The binder covered a mostly helical surface near the C-terminus of the thioredoxin-like [2Fe-2S] ferredoxin from Thermosipho. Charged and hydrophobic side chains lay together there, beside a short stretch of strand.

Target sequence: MNNLKKINVEICVGTACHLMGSNALVNMVETLSDEVKKHLNFKYSLCFGDCNKGHTPPIVRVNDTTYTSVTPEKLREIIFSCLEEIK

The starting design was an antibody Fv: VH: QVQLVQSGGGLVQPGGSLRVSCAASGFTLSEKIMDWVRQAPGKGFEWVGRSYGKYAAYTTEYAASVRGRFTISRHTSEDLLYLELNTVKTEDTAVYFCARPNSNRKRGYPSRSGLDIWGQGTMVTVSS VL: DIQMTQSPSSVSASVGDRVIITCRASQGINSELAWYQQKPGRAPRLLIYDASTLQSGVPSRFSGRGSGTEFTLTINSLQPEDFATYYCQQGDNLPLTFGGGTKVEIK

All structures and binding changes described here were computational predictions, not experimental observations. Numbering runs sequentially along each chain. Antibody residues are marked VH or VL, and unmarked residues belong to the target. Each round edited the best design so far, called the parent.

## Round 1: VH 32 and 105, VL 93

Together, VH Lys32His, VH Arg105Asn and VL Asn93Gln were predicted to weaken binding. In the parent, VH Lys32 rested against Glu84, VH Arg105 formed a salt bridge with Glu85, and VL Asn93 grazed the target. The variant could not be placed reliably. Losing positive charge beside two glutamates was a plausible cause, though no edit was isolated.

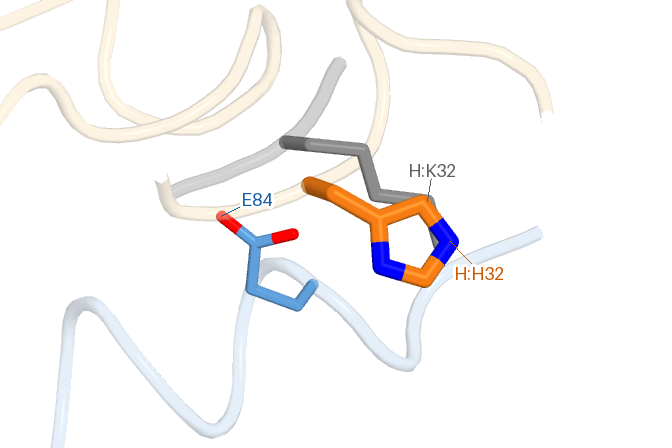
VH Lys32His near Glu84, with the old side chain gray, the new one orange and target residues blue. In every panel, a dashed line is a polar contact in that particular model; only those that persist from model to model count as bonds in the text.

## Round 2: VH 33

VH Ile33Leu, in CDR-H1, was predicted to be tolerated, with no clear gain. Like its isomer, leucine lay against Ser81 and Glu84 and hydrogen-bonded to Glu84 through its backbone. The parent kept isoleucine.

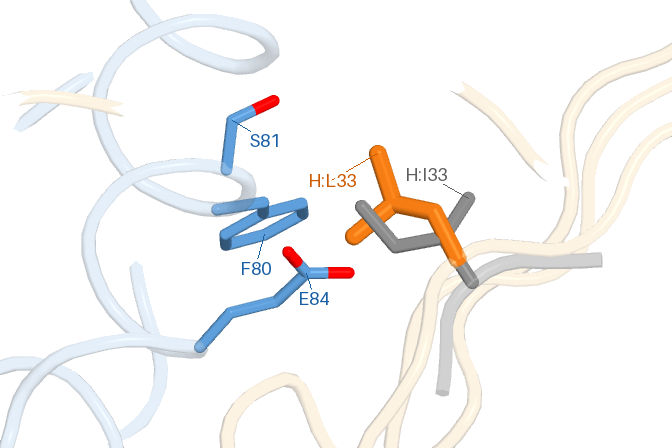
VH Ile33Leu with Phe80, Ser81 and Glu84.

## Round 3: VH 110

VH Pro110His, in CDR-H3, was predicted to strengthen binding and was carried forward. Proline had touched Ser81, Cys82 and Glu85 on the helix. Histidine instead met Tyr67 on the strand, packing against it and forming a hydrogen bond that proline's side chain could not offer. Elsewhere, VH Tyr55 gained contact with His39 and Ile86, so the benefit may have extended beyond the edited loop.

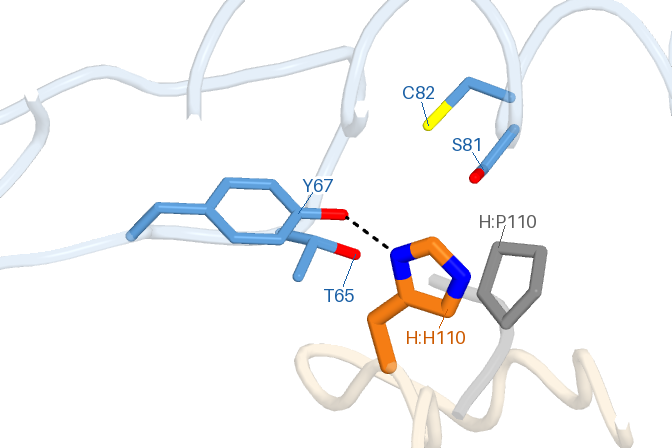
VH Pro110His near Tyr67, Ser81 and Cys82, with the old binder overlaid on the new pose.

## Round 4: VH 103, VL 53

Pairing VH Ser103Phe with VL Thr53Ser was predicted to be damaging, and neither was kept. VH Ser103 had only brushed the helix, whereas phenylalanine leaned on Ser81. VL position 53 made no lasting contact either way. The bond from VH His110 to Tyr67 disappeared, suggesting that the bulky ring disturbed this version of CDR-H3.

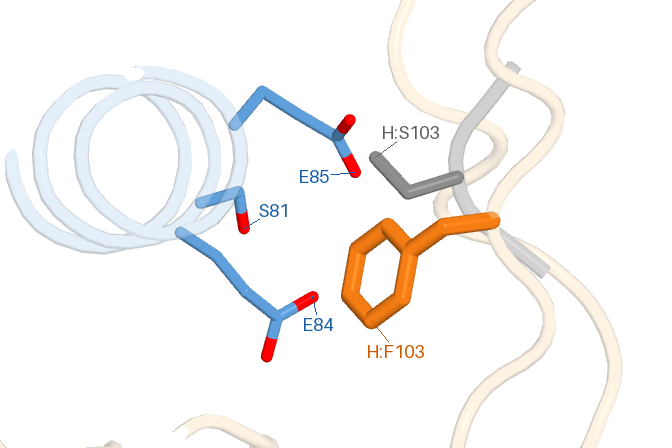
VH Ser103Phe with Ser81, Glu84 and Glu85.

## Round 5: VL 92

VL Asp92Gly, in CDR-L3, was predicted to weaken binding. A salt bridge to Lys74 gave way to a backbone hydrogen bond, and VH Arg50 lost its bridge to Glu77. New hydrogen bonds from CDR-H3 apparently did not make up for these charge pairs, and aspartate stayed.

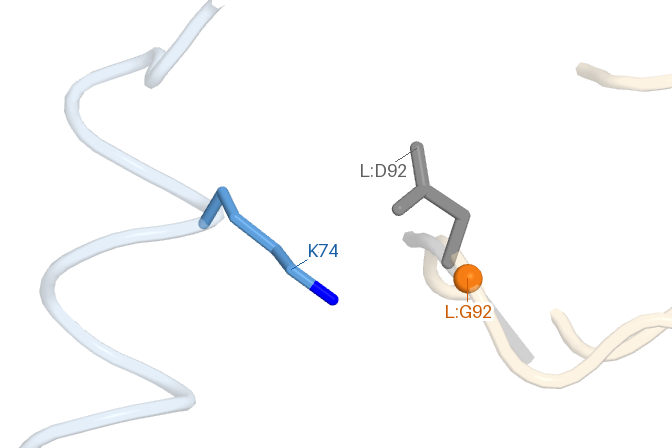
VL Asp92Gly beside Lys74.

## Round 6: VL 93

Next door, VL Asn93Tyr was predicted to be damaging and was dropped. Asparagine had skimmed Thr71, Lys74 and Glu77, while tyrosine settled against Lys74. That packing probably mattered less than the accompanying loss of the VH Arg50 bridge to Glu77 and the VH His110 bond to Tyr67.

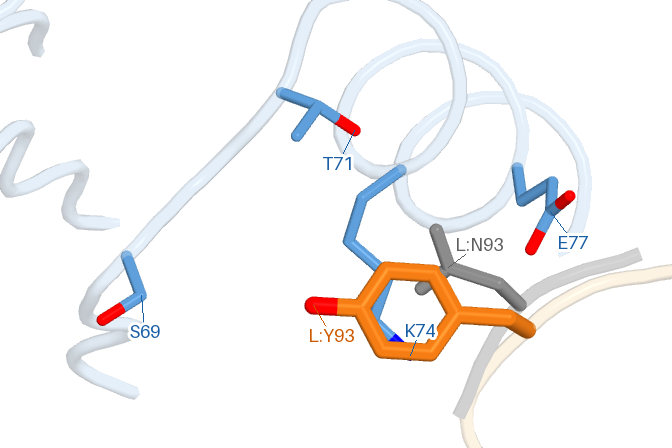
VL Asn93Tyr with Thr71, Lys74 and Glu77.

## Round 7: VH 33

VH Ile33His was predicted to weaken binding, so isoleucine remained. Histidine kept the Glu84 contacts but exchanged Ser81 for Phe80, touching it and bonding to its backbone. Meanwhile, VH Tyr55 left His39 and VH His110 lost its bond to Tyr67. An aliphatic side chain seemed to fit the surrounding interface better than a polar ring.

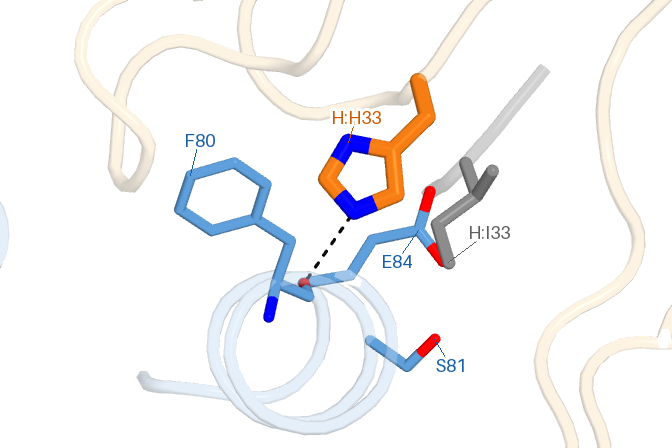
VH Ile33His with Phe80, Ser81 and Glu84.

## Round 8: VH 110

VH His110Asn was predicted to be damaging and was discarded. Packing and hydrogen bonding with Tyr67 both vanished, leaving a faint contact with Glu85. Asparagine can also form hydrogen bonds, so histidine's value probably depended on the reach and flat surface of its ring.

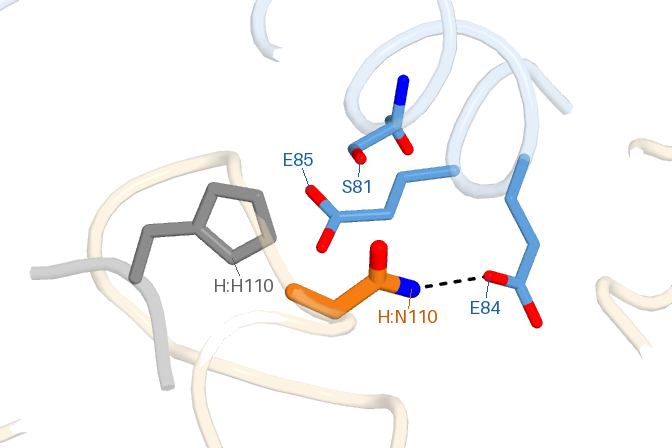
VH His110Asn near Ser81, Glu84 and Glu85, with the old binder overlaid on the new pose.

## Round 9: VH 31, 103 and 112

The combination of VH Glu31Pro, VH Ser103Phe and VH Arg112Phe was predicted to be advantageous and became the parent. The antibody shifted on the target. VH position 31 traded a salt bridge with Lys87 for packing against Glu84, and VH Phe103 lay against Glu77 and Ser81, where serine had scarcely reached the helix. VH position 112 gave up its bridge to Glu77 and found no steady partner.

Removing that arginine may have made room for VH Phe103, which had been part of a losing pair in round 4, but this round could not apportion the credit. VH His110 also lost its hydrogen bond to Tyr67, so that bond was evidently not essential.

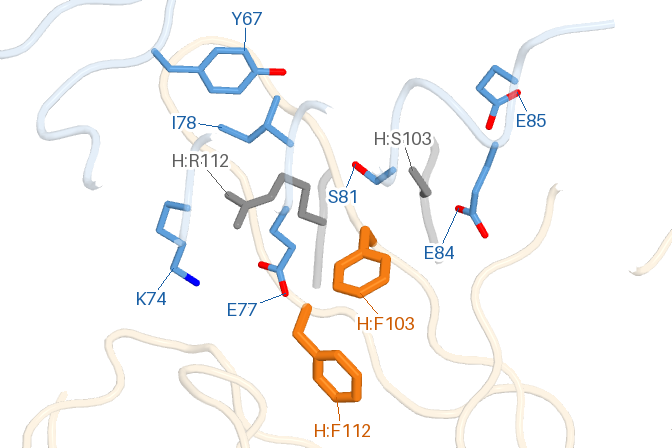
VH Ser103Phe and VH Arg112Phe with Tyr67, Glu77, Ile78 and Ser81.

## Round 10: VH 33 and 107

VH Ile33Tyr with VH Arg107Gln was predicted to weaken binding greatly, and both were rejected. No dependable pose emerged. VH Ile33 had sat against Ser81 and Glu84, whereas VH Arg107 hardly reached Thr65, making crowding by tyrosine the likelier, though unproven, explanation.

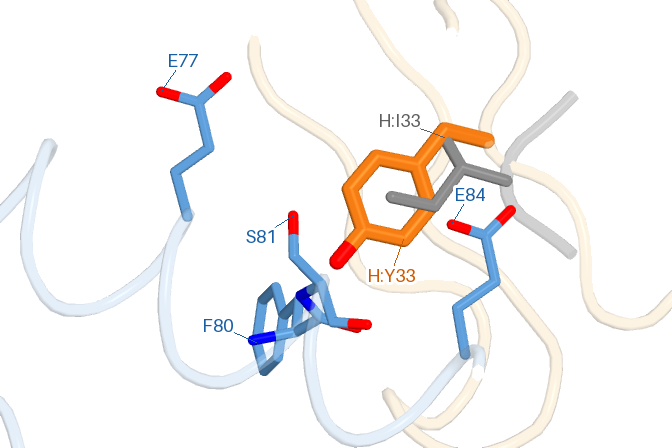
VH Ile33Tyr with Glu77, Phe80, Ser81 and Glu84.

## Round 11: VH 55, 105 and 108

VH Tyr55Lys, VH Arg105Lys and VH Gly108Pro were jointly predicted to be damaging, leaving the parent unchanged. VH Lys55 preserved packing with His39, Leu83 and Ile86 and added a bond to the Ile86 backbone. VH Lys105 kept the Glu85 bridge but lacked arginine's hydrogen bonds to Ser81. VH Pro108 lost glycine's backbone bond with Thr66, perhaps because proline restricts the backbone and has no amide hydrogen. Either loss could have contributed.

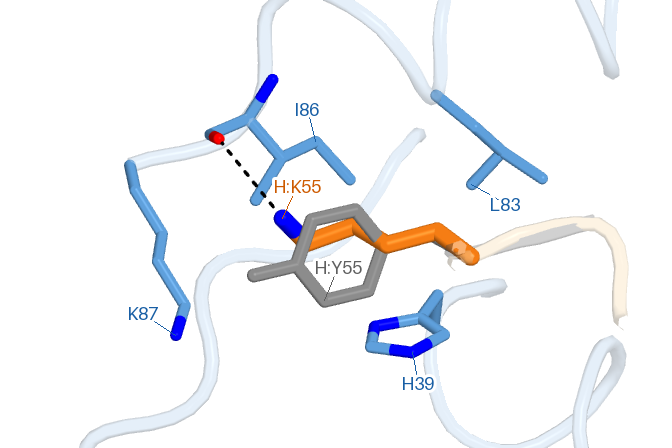
VH Tyr55Lys with His39, Leu83, Ile86 and Lys87.

## Round 12: VH 103

The reversion VH Phe103Ser was predicted to weaken binding. Packing against Glu77 and Ser81 dwindled to glancing contacts with Glu84 and Glu85, and VH His110 lost its hold on Glu77 and Ile78. This single edit showed that phenylalanine contributed in this parent, possibly in part by positioning the histidine, and the ring was retained.

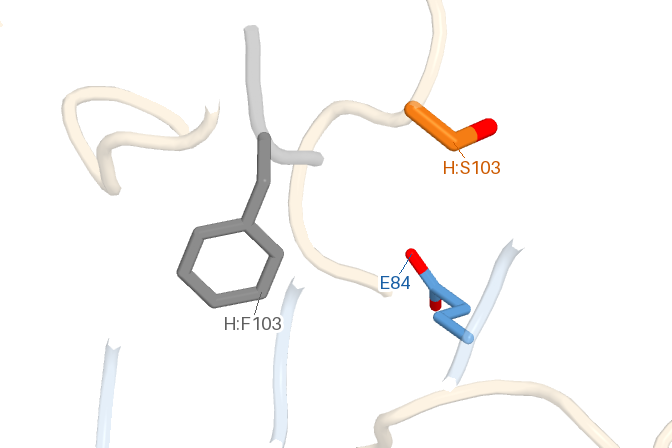
VH Phe103Ser near Glu84, with the old binder overlaid on the new pose.

## Round 13: VH 52 and 56

In CDR-H2, VH Tyr52Glu plus VH Ala56Phe was predicted to be severely damaging and was set aside. Both original residues had pressed against Phe80, and the variant's placement was uncertain. A charge beside that hydrophobic ring, excess bulk in place of alanine, or both might have been responsible.

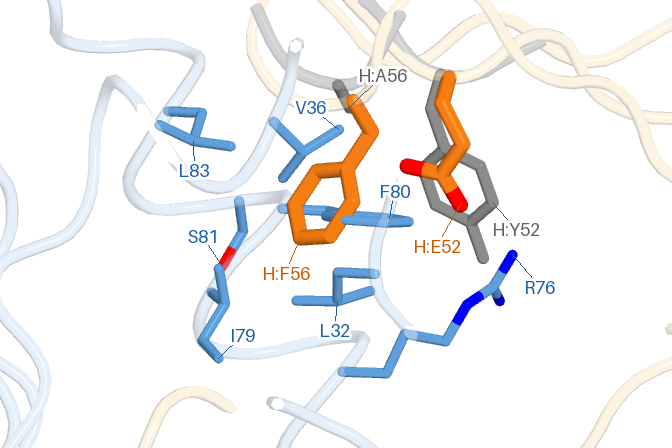
VH Tyr52Glu and VH Ala56Phe near Arg76, Phe80 and Leu83, with the variant overlaid on the parent's pose.

## Round 14: VH 52 and 109

VH Tyr52Ala with VH Tyr109Asp was predicted to weaken binding sharply, so the parent stood. VH Tyr52 had covered Phe80, while VH Tyr109 lightly touched Tyr67. Without a trustworthy pose, the new contacts were unknown. Both variants lacking VH Tyr52 fared badly, which implicated its ring, although each carried a second edit.

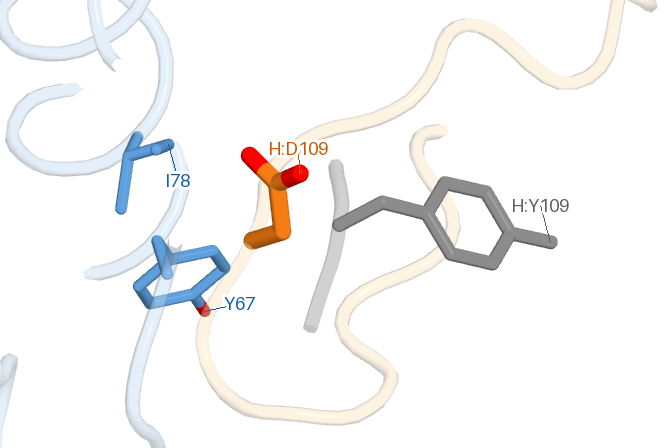
VH Tyr109Asp near Tyr67 and Ile78, with the variant overlaid on the parent's pose.

## Round 15: VH 55 and 111

VH Tyr55Arg and VH Ser111Thr together were predicted to strengthen binding, and both were adopted. Tyrosine had contacted His39, Leu83 and Ile86. Arginine lay along Leu83, Ile86 and Lys87 and hydrogen-bonded to their backbones. Carbonyls exposed at a helix's C-terminal end suit a positively charged donor, which may explain the gain. VH position 111 had no stable contact before or after, but an indirect contribution remained possible.

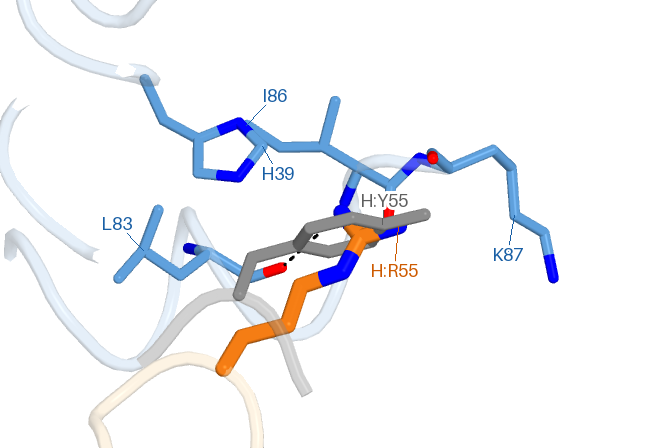
VH Tyr55Arg with His39, Leu83, Ile86 and Lys87.

## What the predictions favored

The best design overall came from round 15: VH: QVQLVQSGGGLVQPGGSLRVSCAASGFTLSPKIMDWVRQAPGKGFEWVGRSYGKRAAYTTEYAASVRGRFTISRHTSEDLLYLELNTVKTEDTAVYFCARPNFNRKRGYHTFSGLDIWGQGTMVTVSS VL: DIQMTQSPSSVSASVGDRVIITCRASQGINSELAWYQQKPGRAPRLLIYDASTLQSGVPSRFSGRGSGTEFTLTINSLQPEDFATYYCQQGDNLPLTFGGGTKVEIK

It carried Glu31Pro, Tyr55Arg, Ser103Phe, Pro110His, Ser111Thr and Arg112Phe, all in VH. It was predicted to bind far better than the starting design, with moderate confidence in the modelled interface.

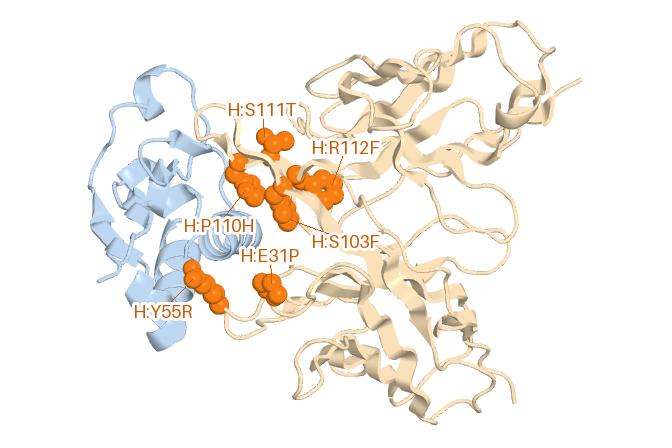
The final complex, with the target pale blue, the binder pale orange and side chains that differ from the start as orange spheres.

Along the helix, the predictions favored an aliphatic residue at VH 33 against Ser81 and Glu84, with aromatic VH Tyr52 and small VH Ala56 around Phe80. They preferred histidine at VH 110, between Tyr67 and the helix, and phenylalanine at VH 103, though only alongside the edits at VH 31 and 112.

Around this core, they favored polar partners: VH Arg55 at the helix end, VH Arg50 for Glu77, VH Arg105 for Glu85 and VL Asp92 near Lys74. They argued against rings at VH 33, removing the tyrosine over Phe80, and extra local contacts that came at the expense of the wider interface.